# Substitutions in a nanobody modelled against a Halogranum CARDB protein

The target was a CARDB protein from Halogranum, possibly a single domain of it: MTAEVKVSEFDYGESDDGKLRVTATVRNETDEPTTVTLIANVTAGKGEKKQELDRSERFEIDDGSSADASFTFDVPYTRFERNGSLDLEVHSERQ

The starting binder was a nanobody (VHH), numbered sequentially along its chain: QVQLVESGGGLVQPGGSLRLSCAASGFTISDYNMIWVRQAPGKGPEWIAYITTGGVKVRDDSTKGRFTISRDNAKNTLYLQMTSLKPEDTALYYCARPKPLLLRFDYRGPGTQVTVSS

Co-folded model of the target and the binder:
């Protein structure tokens, strides 16, 4: 028995505009349809030039199913690749 | 030839800290993305933290920032620093060299048990 909603896949790369693009798949392994918010928190760079950004998306995922999300961040991909971090948060709605 | 061997687990009280180690042999750890995964009894594998060849750290922030991946390239060793441990963190923790999908691995270690209990 599994009662989790969790990121099952992620990737990142360079968009056509040279910016950071993050993709993720969220899988609902619970017994019921679940509404979730996926938050991607990104840092790029160091010190006073460090950029911190977040994007989020809300979706409903049927039990045993997955949903995909794609975020583009206004930071140069090369800056992220050299000195970046990514946190992926999954939150169930209202409970 | 390729081996990953975890250590540093054990019994710890709630609120405590542990640093897990994963010693790699047969390959250079900095040439590959690396991941920590845990598996609690009766549950499927759950990825915790991921580090790229370039040093980018990716975390599943369901642990609320309590766990941090790092590596020491000179020692060919991967680490997981765990703080503010809770009973729900009780699991087998293992490191792996992932394929593009998070829970598919070229190689994984046998794991080290972490038990958080009063």
């Amino acid at each position: 028995m599994t009662a989790e909603v969790k990121v099952s896949e992620f990737d990142y790369g360079e968009s056509d505009d040279g910016k950071l693009r993050v993709t993720a798949t969220v899988r609902n392994e619970t017994d019921e349809p679940t509404t979730v918010t996926l938050i991607a928190n990104v840092t790029a760079g160091k010190g006073e030039k460090k950029q911190e950004l977040d994007r989020s998306e809300r979706f409903e995922i049927d039990d045993g199913s997955s949903a995909d999300a794609s975020f583009t961040f206004d930071v140069p991909y090369t800056r992220f690749e050299r000195n970046g971090s990514l946190d992926l948060e999954v939150h169930s709605e209202r409970q | 030839q390729v081996q990953l061997v975890e250590s540093g687990g054990g019994l710890v009280q709630p609120g405590g800290s542990l640093r897990l180690s994963c010693a790699a042999s047969g390959f250079t750890i900095s040439d590959y993305n690396m991941i920590w995964v845990r598996q609690a009894p009766g549950k499927g594998p759950e990825w915790i933290a991921y580090i790229t060849t370039g040093g980018v750290k990716v975390r599943d922030d369901s642990t609320k920032g309590r766990f941090t991946i790092s590596r020491d390239n000179a020692k060919n060793t991967l680490y997981l620093q765990m703080t503010s441990l809770k009973p729900e963190d009780t699991a087998l923790y293992y490191c792996a060299r992932p394929k593009p999908l998070l829970l598919r691995f070229d190689y994984r270690g046998p794991g080290t048990q972490v038990t958080v209990s009063s």

Binding was never measured; all structures and outcomes described here were computed predictions.

(1) The first variant carried K57F in the binder's CDR2. The starting design, which served as the initial baseline, could not be placed reliably on the target, so Lys57 had no assignable contacts. The predicted verdict on K57F was that binding worsened. The variant's placement was also uncertain, leaving no contacts to explain the decline, and Lys57 was kept.

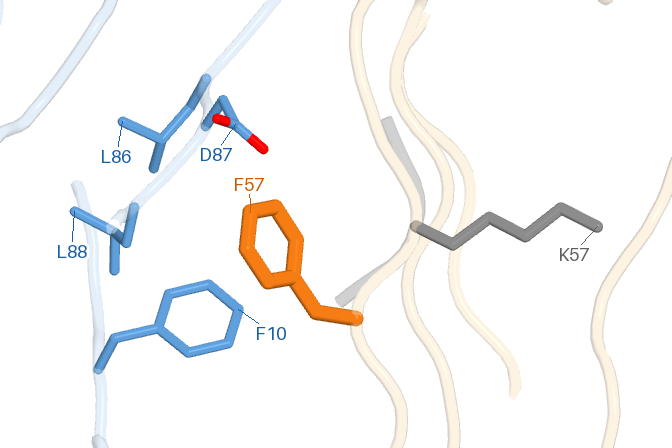
K57F near target Phe10, Leu86, Asp87 and Leu88, with the old binder laid onto the new pose (old side chain gray, new one orange, target residues blue). In every panel, a dashed line is a polar contact in that particular model; the text follows the consensus of the predictions, so the two can differ.

(2) Y50V and R59I replaced an aromatic and a charged CDR2 residue, neither with assignable contacts, by branched aliphatic ones. Computationally, this variant bound unfavorably compared with the baseline. It too lacked a dependable pose, and the effects of the two substitutions could not be separated. Neither was retained.

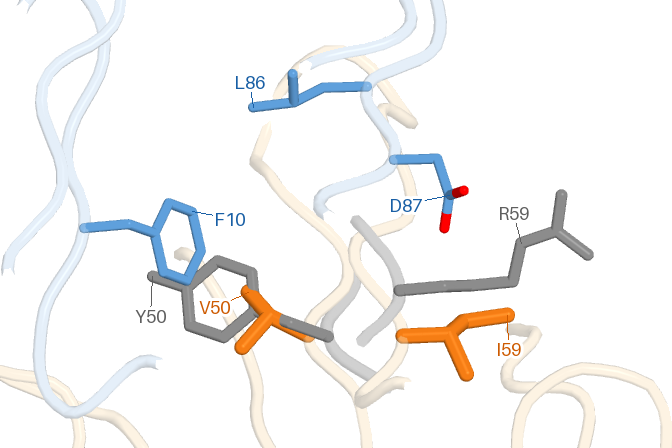
Y50V and R59I, shown with target Phe10, Leu86 and Asp87.

(3) G54S added a small polar side chain at CDR2 Gly54, whose partners were likewise undefined. This variant was predicted to bind the target better and became the baseline. The complex now had a credible arrangement, with Ser54 resting against target Glu81. That contact may have helped, as may the lower backbone flexibility of serine relative to glycine.

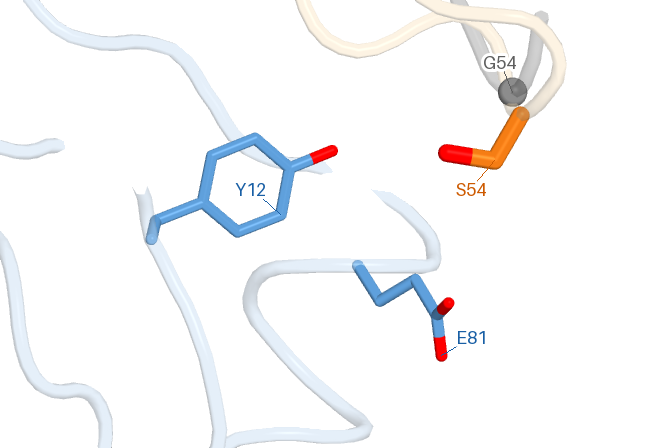
G54S, shown with target Tyr12 and Glu81.

(4) L103H placed a polar ring in CDR3, where Leu103 had made no consistent contact with the target. The computed verdict was greatly reduced binding, and leucine stayed. The variant no longer settled into a defined pose. The leucine's contacts did not explain so large a loss, although its hydrophobic side chain may have supported the shape of the loop.

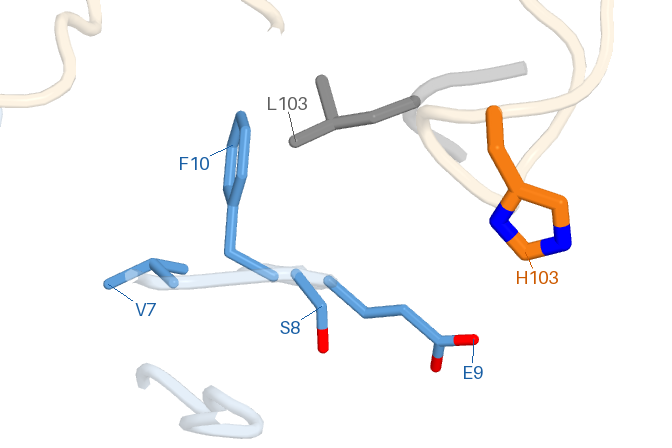
L103H beside target Val7, Ser8, Glu9 and Phe10.

(5) K99G and L101V shortened two CDR3 residues, neither of which had engaged the target steadily. With the pair in the binder, predicted binding improved, and both were carried forward. Val101 lay against target Glu9, while Gly99 remained without a regular partner. Either the new packing or an altered loop conformation could have been responsible, so neither substitution could be credited alone.

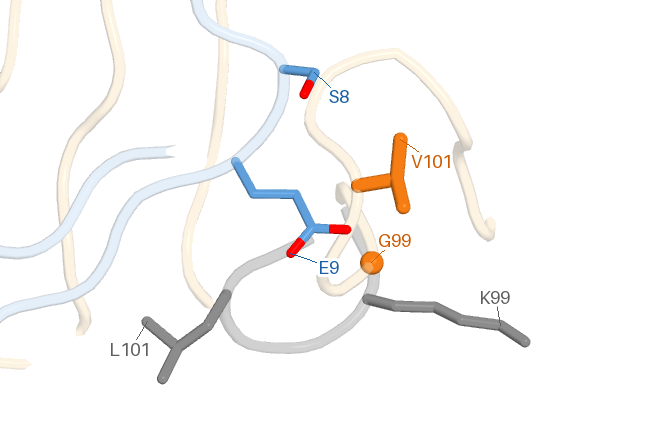
K99G and L101V near target Ser8 and Glu9, with the old binder superimposed on the new pose.

(6) S54Y introduced a large aromatic side chain where Ser54 had touched target Glu81. In the model, the variant bound less favorably than the baseline and was set aside. Tyr54 still met Glu81, but binder Thr52 lost its hydrogen bond to target Tyr12, and binder Val101 and Leu102 parted from target Glu9 and Val7, respectively. The added bulk probably shifted the binder enough to disturb both loops.

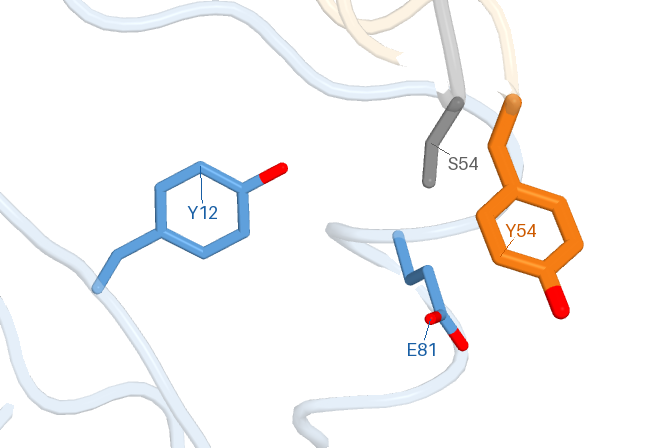
S54Y, shown with target Tyr12 and Glu81.

(7) R59V replaced a CDR2 arginine that had formed backbone hydrogen bonds with target Leu86 and Leu88 and had lain against Asp87 in a salt bridge. The variant was expected to bind far worse, so Arg59 was kept. No reliable pose remained. Valine lacks both the reach and the charge to pair with Asp87, which plausibly undermined the association with this target strand.

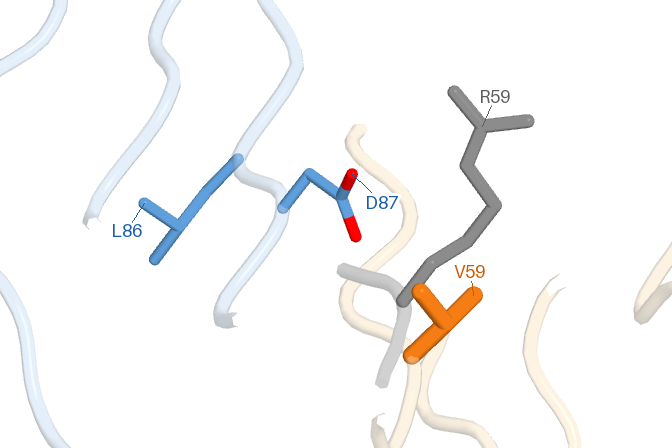
R59V beside target Leu86 and Asp87.

(8) V58T exchanged a methyl group for a hydroxyl on CDR2 Val58, which had nestled against target Phe10 and Leu86. The verdict was a large reduction in predicted binding, and valine was retained. The variant could not be positioned with any certainty. Because the two residues are similar in shape, the likely cost was placing a polar group against a hydrophobic patch.

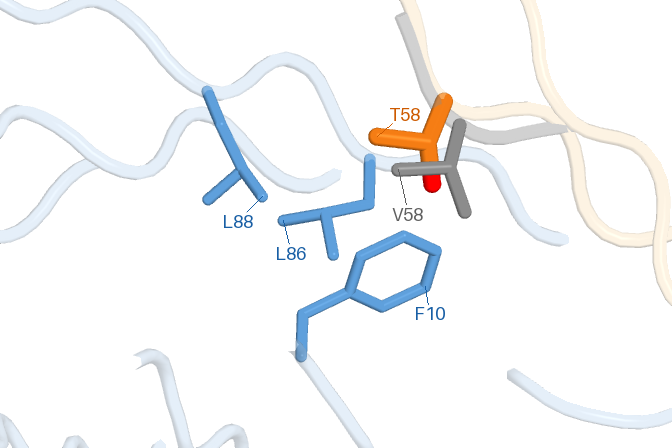
V58T near target Phe10, Leu86 and Leu88, with the variant laid onto the earlier design's pose.

(9) T52S removed a methyl group from CDR2 Thr52, which had packed against target Tyr12 and hydrogen-bonded to it. Modelled binding improved greatly, making this variant the baseline. Ser52 only grazed Tyr12, but binder Ser54 gained a hydrogen bond to the backbone of target Glu81, and binder Lys57 paired backbone to backbone with target Gly84. In exchange, binder Val101 left target Glu9, binder Leu102 lost its packing with target Val7 and its backbone bond to Ser8, and binder Glu46 approached the like-charged target Glu4. The smaller residue apparently let CDR2 seat more closely, outweighing these costs.

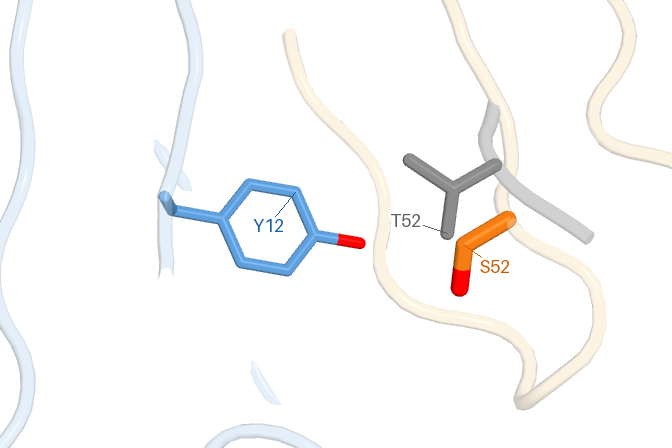
T52S, shown with target Tyr12.

(10) Y50F and P100L altered CDR2 Tyr50, which had leaned on target Phe10, and CDR3 Pro100, which had only brushed target Glu9. Computationally, the variant bound comparably to the baseline, which stayed in place. Phe50 preserved the Phe10 contact, while Leu100 found no lasting partner. Neither the hydroxyl nor the proline seemed essential in this background, although opposing effects could have cancelled.

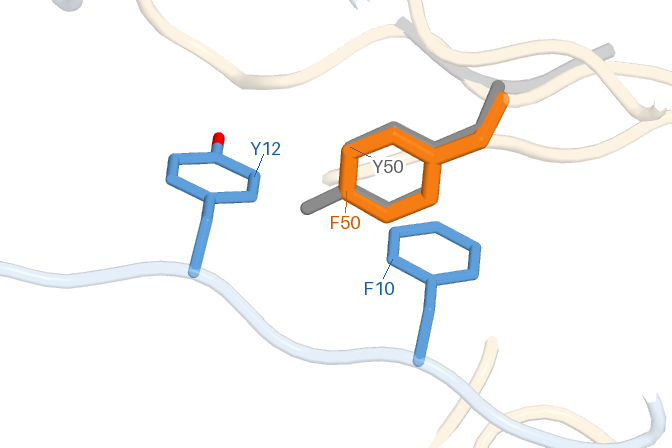
Y50F beside target Phe10 and Tyr12.

(11) R59Y was combined with L102H in CDR3. Arg59 had bonded to the backbone of target Leu86 and Leu88 and paired with Asp87; Leu102 had touched target Phe10 and hydrogen-bonded through its backbone to Glu9. The variant was predicted to bind far worse and was dropped. It had no well-defined pose. Removing the positive charge, making a hydrophobic contact polar, or both could have caused the decline.

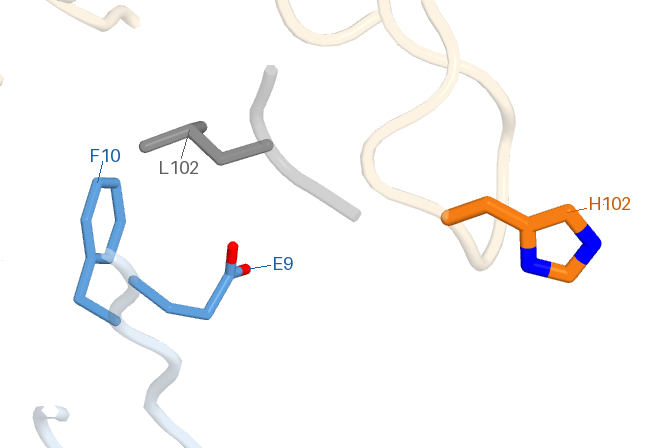
L102H near target Glu9 and Phe10, with the variant superimposed on the earlier design's pose.

(12) R59N put a shorter, neutral amide in place of the arginine paired with target Asp87. The computed verdict was sharply reduced binding, and Arg59 remained. Asn59 preserved the backbone bonds to target Leu86 and Leu88 but lost the salt bridge and packing with Asp87. Elsewhere, binder Lys57 lost its bond to target Gly84. Binder Tyr50 and Lys64 reached target Tyr12 and Asp87, respectively, and binder Asp61 moved away from Asp87, but these changes did not compensate. Backbone pairing thus appeared insufficient without the long, positive side chain.

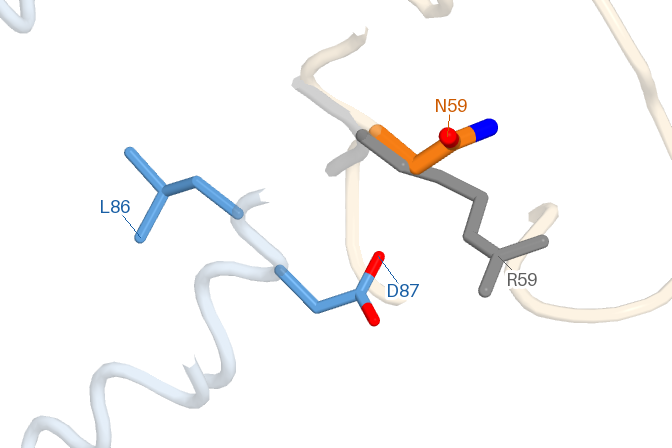
R59N, shown with target Leu86 and Asp87.

(13) S52E and S54R introduced long, charged side chains where Ser52 had skimmed target Tyr12 and Ser54 had touched target Glu81 and bonded to its backbone. Predicted binding worsened greatly, and both serines were kept. The binder's position on the target became indeterminate. Crowding in this part of CDR2 was a plausible cause, though the individual contributions were unresolved.

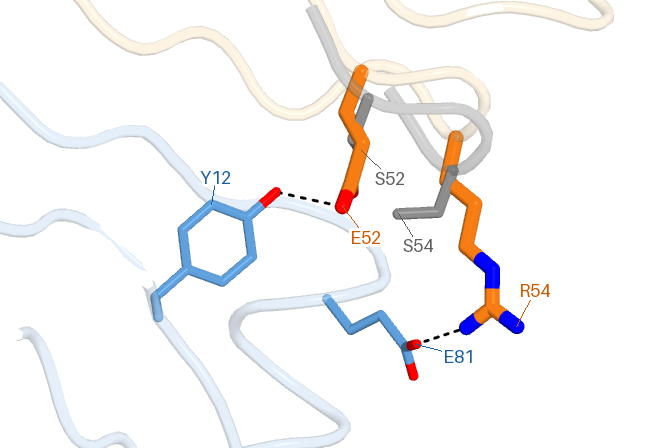
S52E and S54R beside target Tyr12 and Glu81.

(14) L102I moved the side-chain branch of Leu102, which had contacted target Phe10 and, through its backbone, Glu9. In the model, this variant bound more favorably than the baseline and replaced it. Ile102 lacked the hydrogen bond to Glu9 but lay against both Phe10 and Asp11, while binder Tyr50 gained packing and a hydrogen bond with target Tyr12. Isoleucine probably fitted this strand better while keeping the contact hydrophobic.

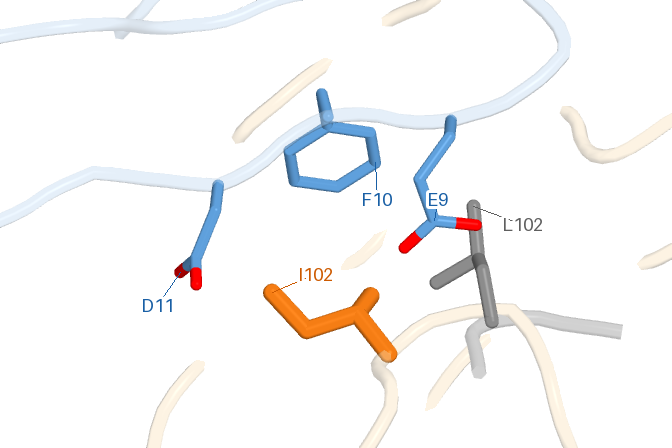
L102I, shown with target Glu9, Phe10 and Asp11.

(15) V56T introduced a hydroxyl at CDR2 Val56, which had sat among target Tyr12, Phe80 and Glu81. This variant was expected to bind less well and was not adopted. Thr56 still touched Phe80 and formed a hydrogen bond to the Glu81 backbone, but no longer packed against Tyr12 or Glu81. The new bond apparently did not repay the loss of nonpolar contact.

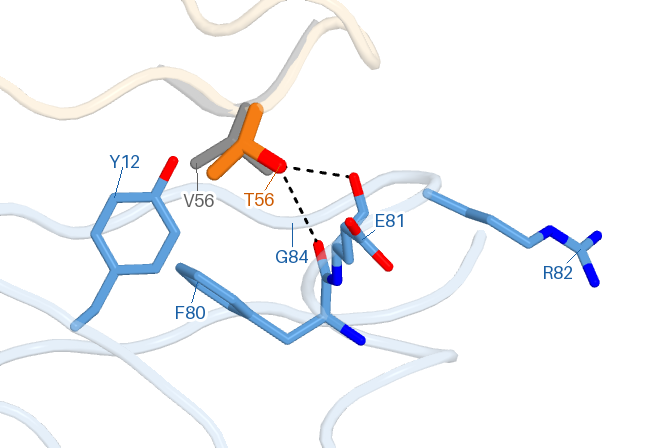
V56T among target Tyr12, Phe80, Glu81, Arg82 and Gly84.

(16) S52R placed a long, positive side chain where Ser52 had made only marginal contact with target Tyr12. The verdict was greatly reduced predicted binding, and serine stayed. Arg52 formed a salt bridge with target Asp11 and both packed against and hydrogen-bonded to Tyr12. However, binder Tyr50 lost its hold on Tyr12, and binder Lys57 its backbone bond to target Gly84. As with threonine, a residue larger than serine seemed to gain local contacts at the expense of the overall fit of CDR2.

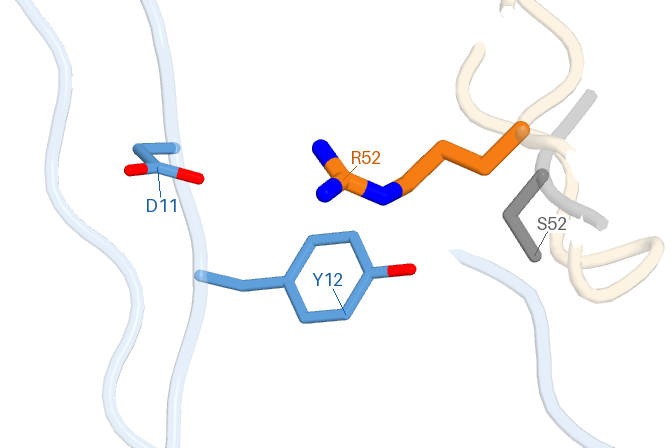
S52R beside target Asp11 and Tyr12.

The best design was variant 14, which carried T52S, G54S, K99G, L101V and L102I and was predicted to bind far better than the start, through a confidently modelled interface. Its sequence was: QVQLVESGGGLVQPGGSLRLSCAASGFTISDYNMIWVRQAPGKGPEWIAYISTSGVKVRDDSTKGRFTISRDNAKNTLYLQMTSLKPEDTALYYCARPGPVILRFDYRGPGTQVTVSS

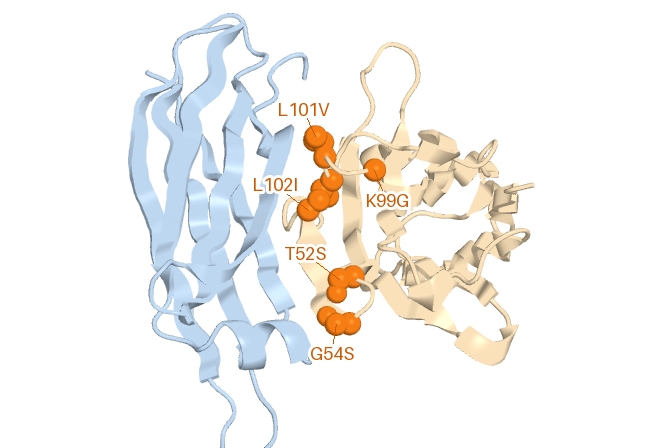
The whole final complex, with the target pale blue, the binder pale orange and side chains that differ from the start as orange spheres.

Overall, the predictions favored a binder that paired its backbone with the target segment from Gly84 to Leu88, using Lys57, Arg59 and Asp61, with arginine at position 59 to complement target Asp87. They also favored hydrophobic cover for the target's aromatic residues: binder Val56 against Tyr12 and Phe80, Tyr50 against Phe10 and Tyr12, and Trp47, Val58 and Ile102 around Phe10. Leucine was preferred to histidine at binder position 103, which finally lay against target Ser8 and Glu9. Near target Tyr12 and Glu81, the small side chain of serine was the best tested at binder positions 52 and 54. The predictions argued against bulk at those two sites, polar groups at positions 56 and 58, and removal of Arg59, even where a substitution offered a new hydrogen bond or salt bridge.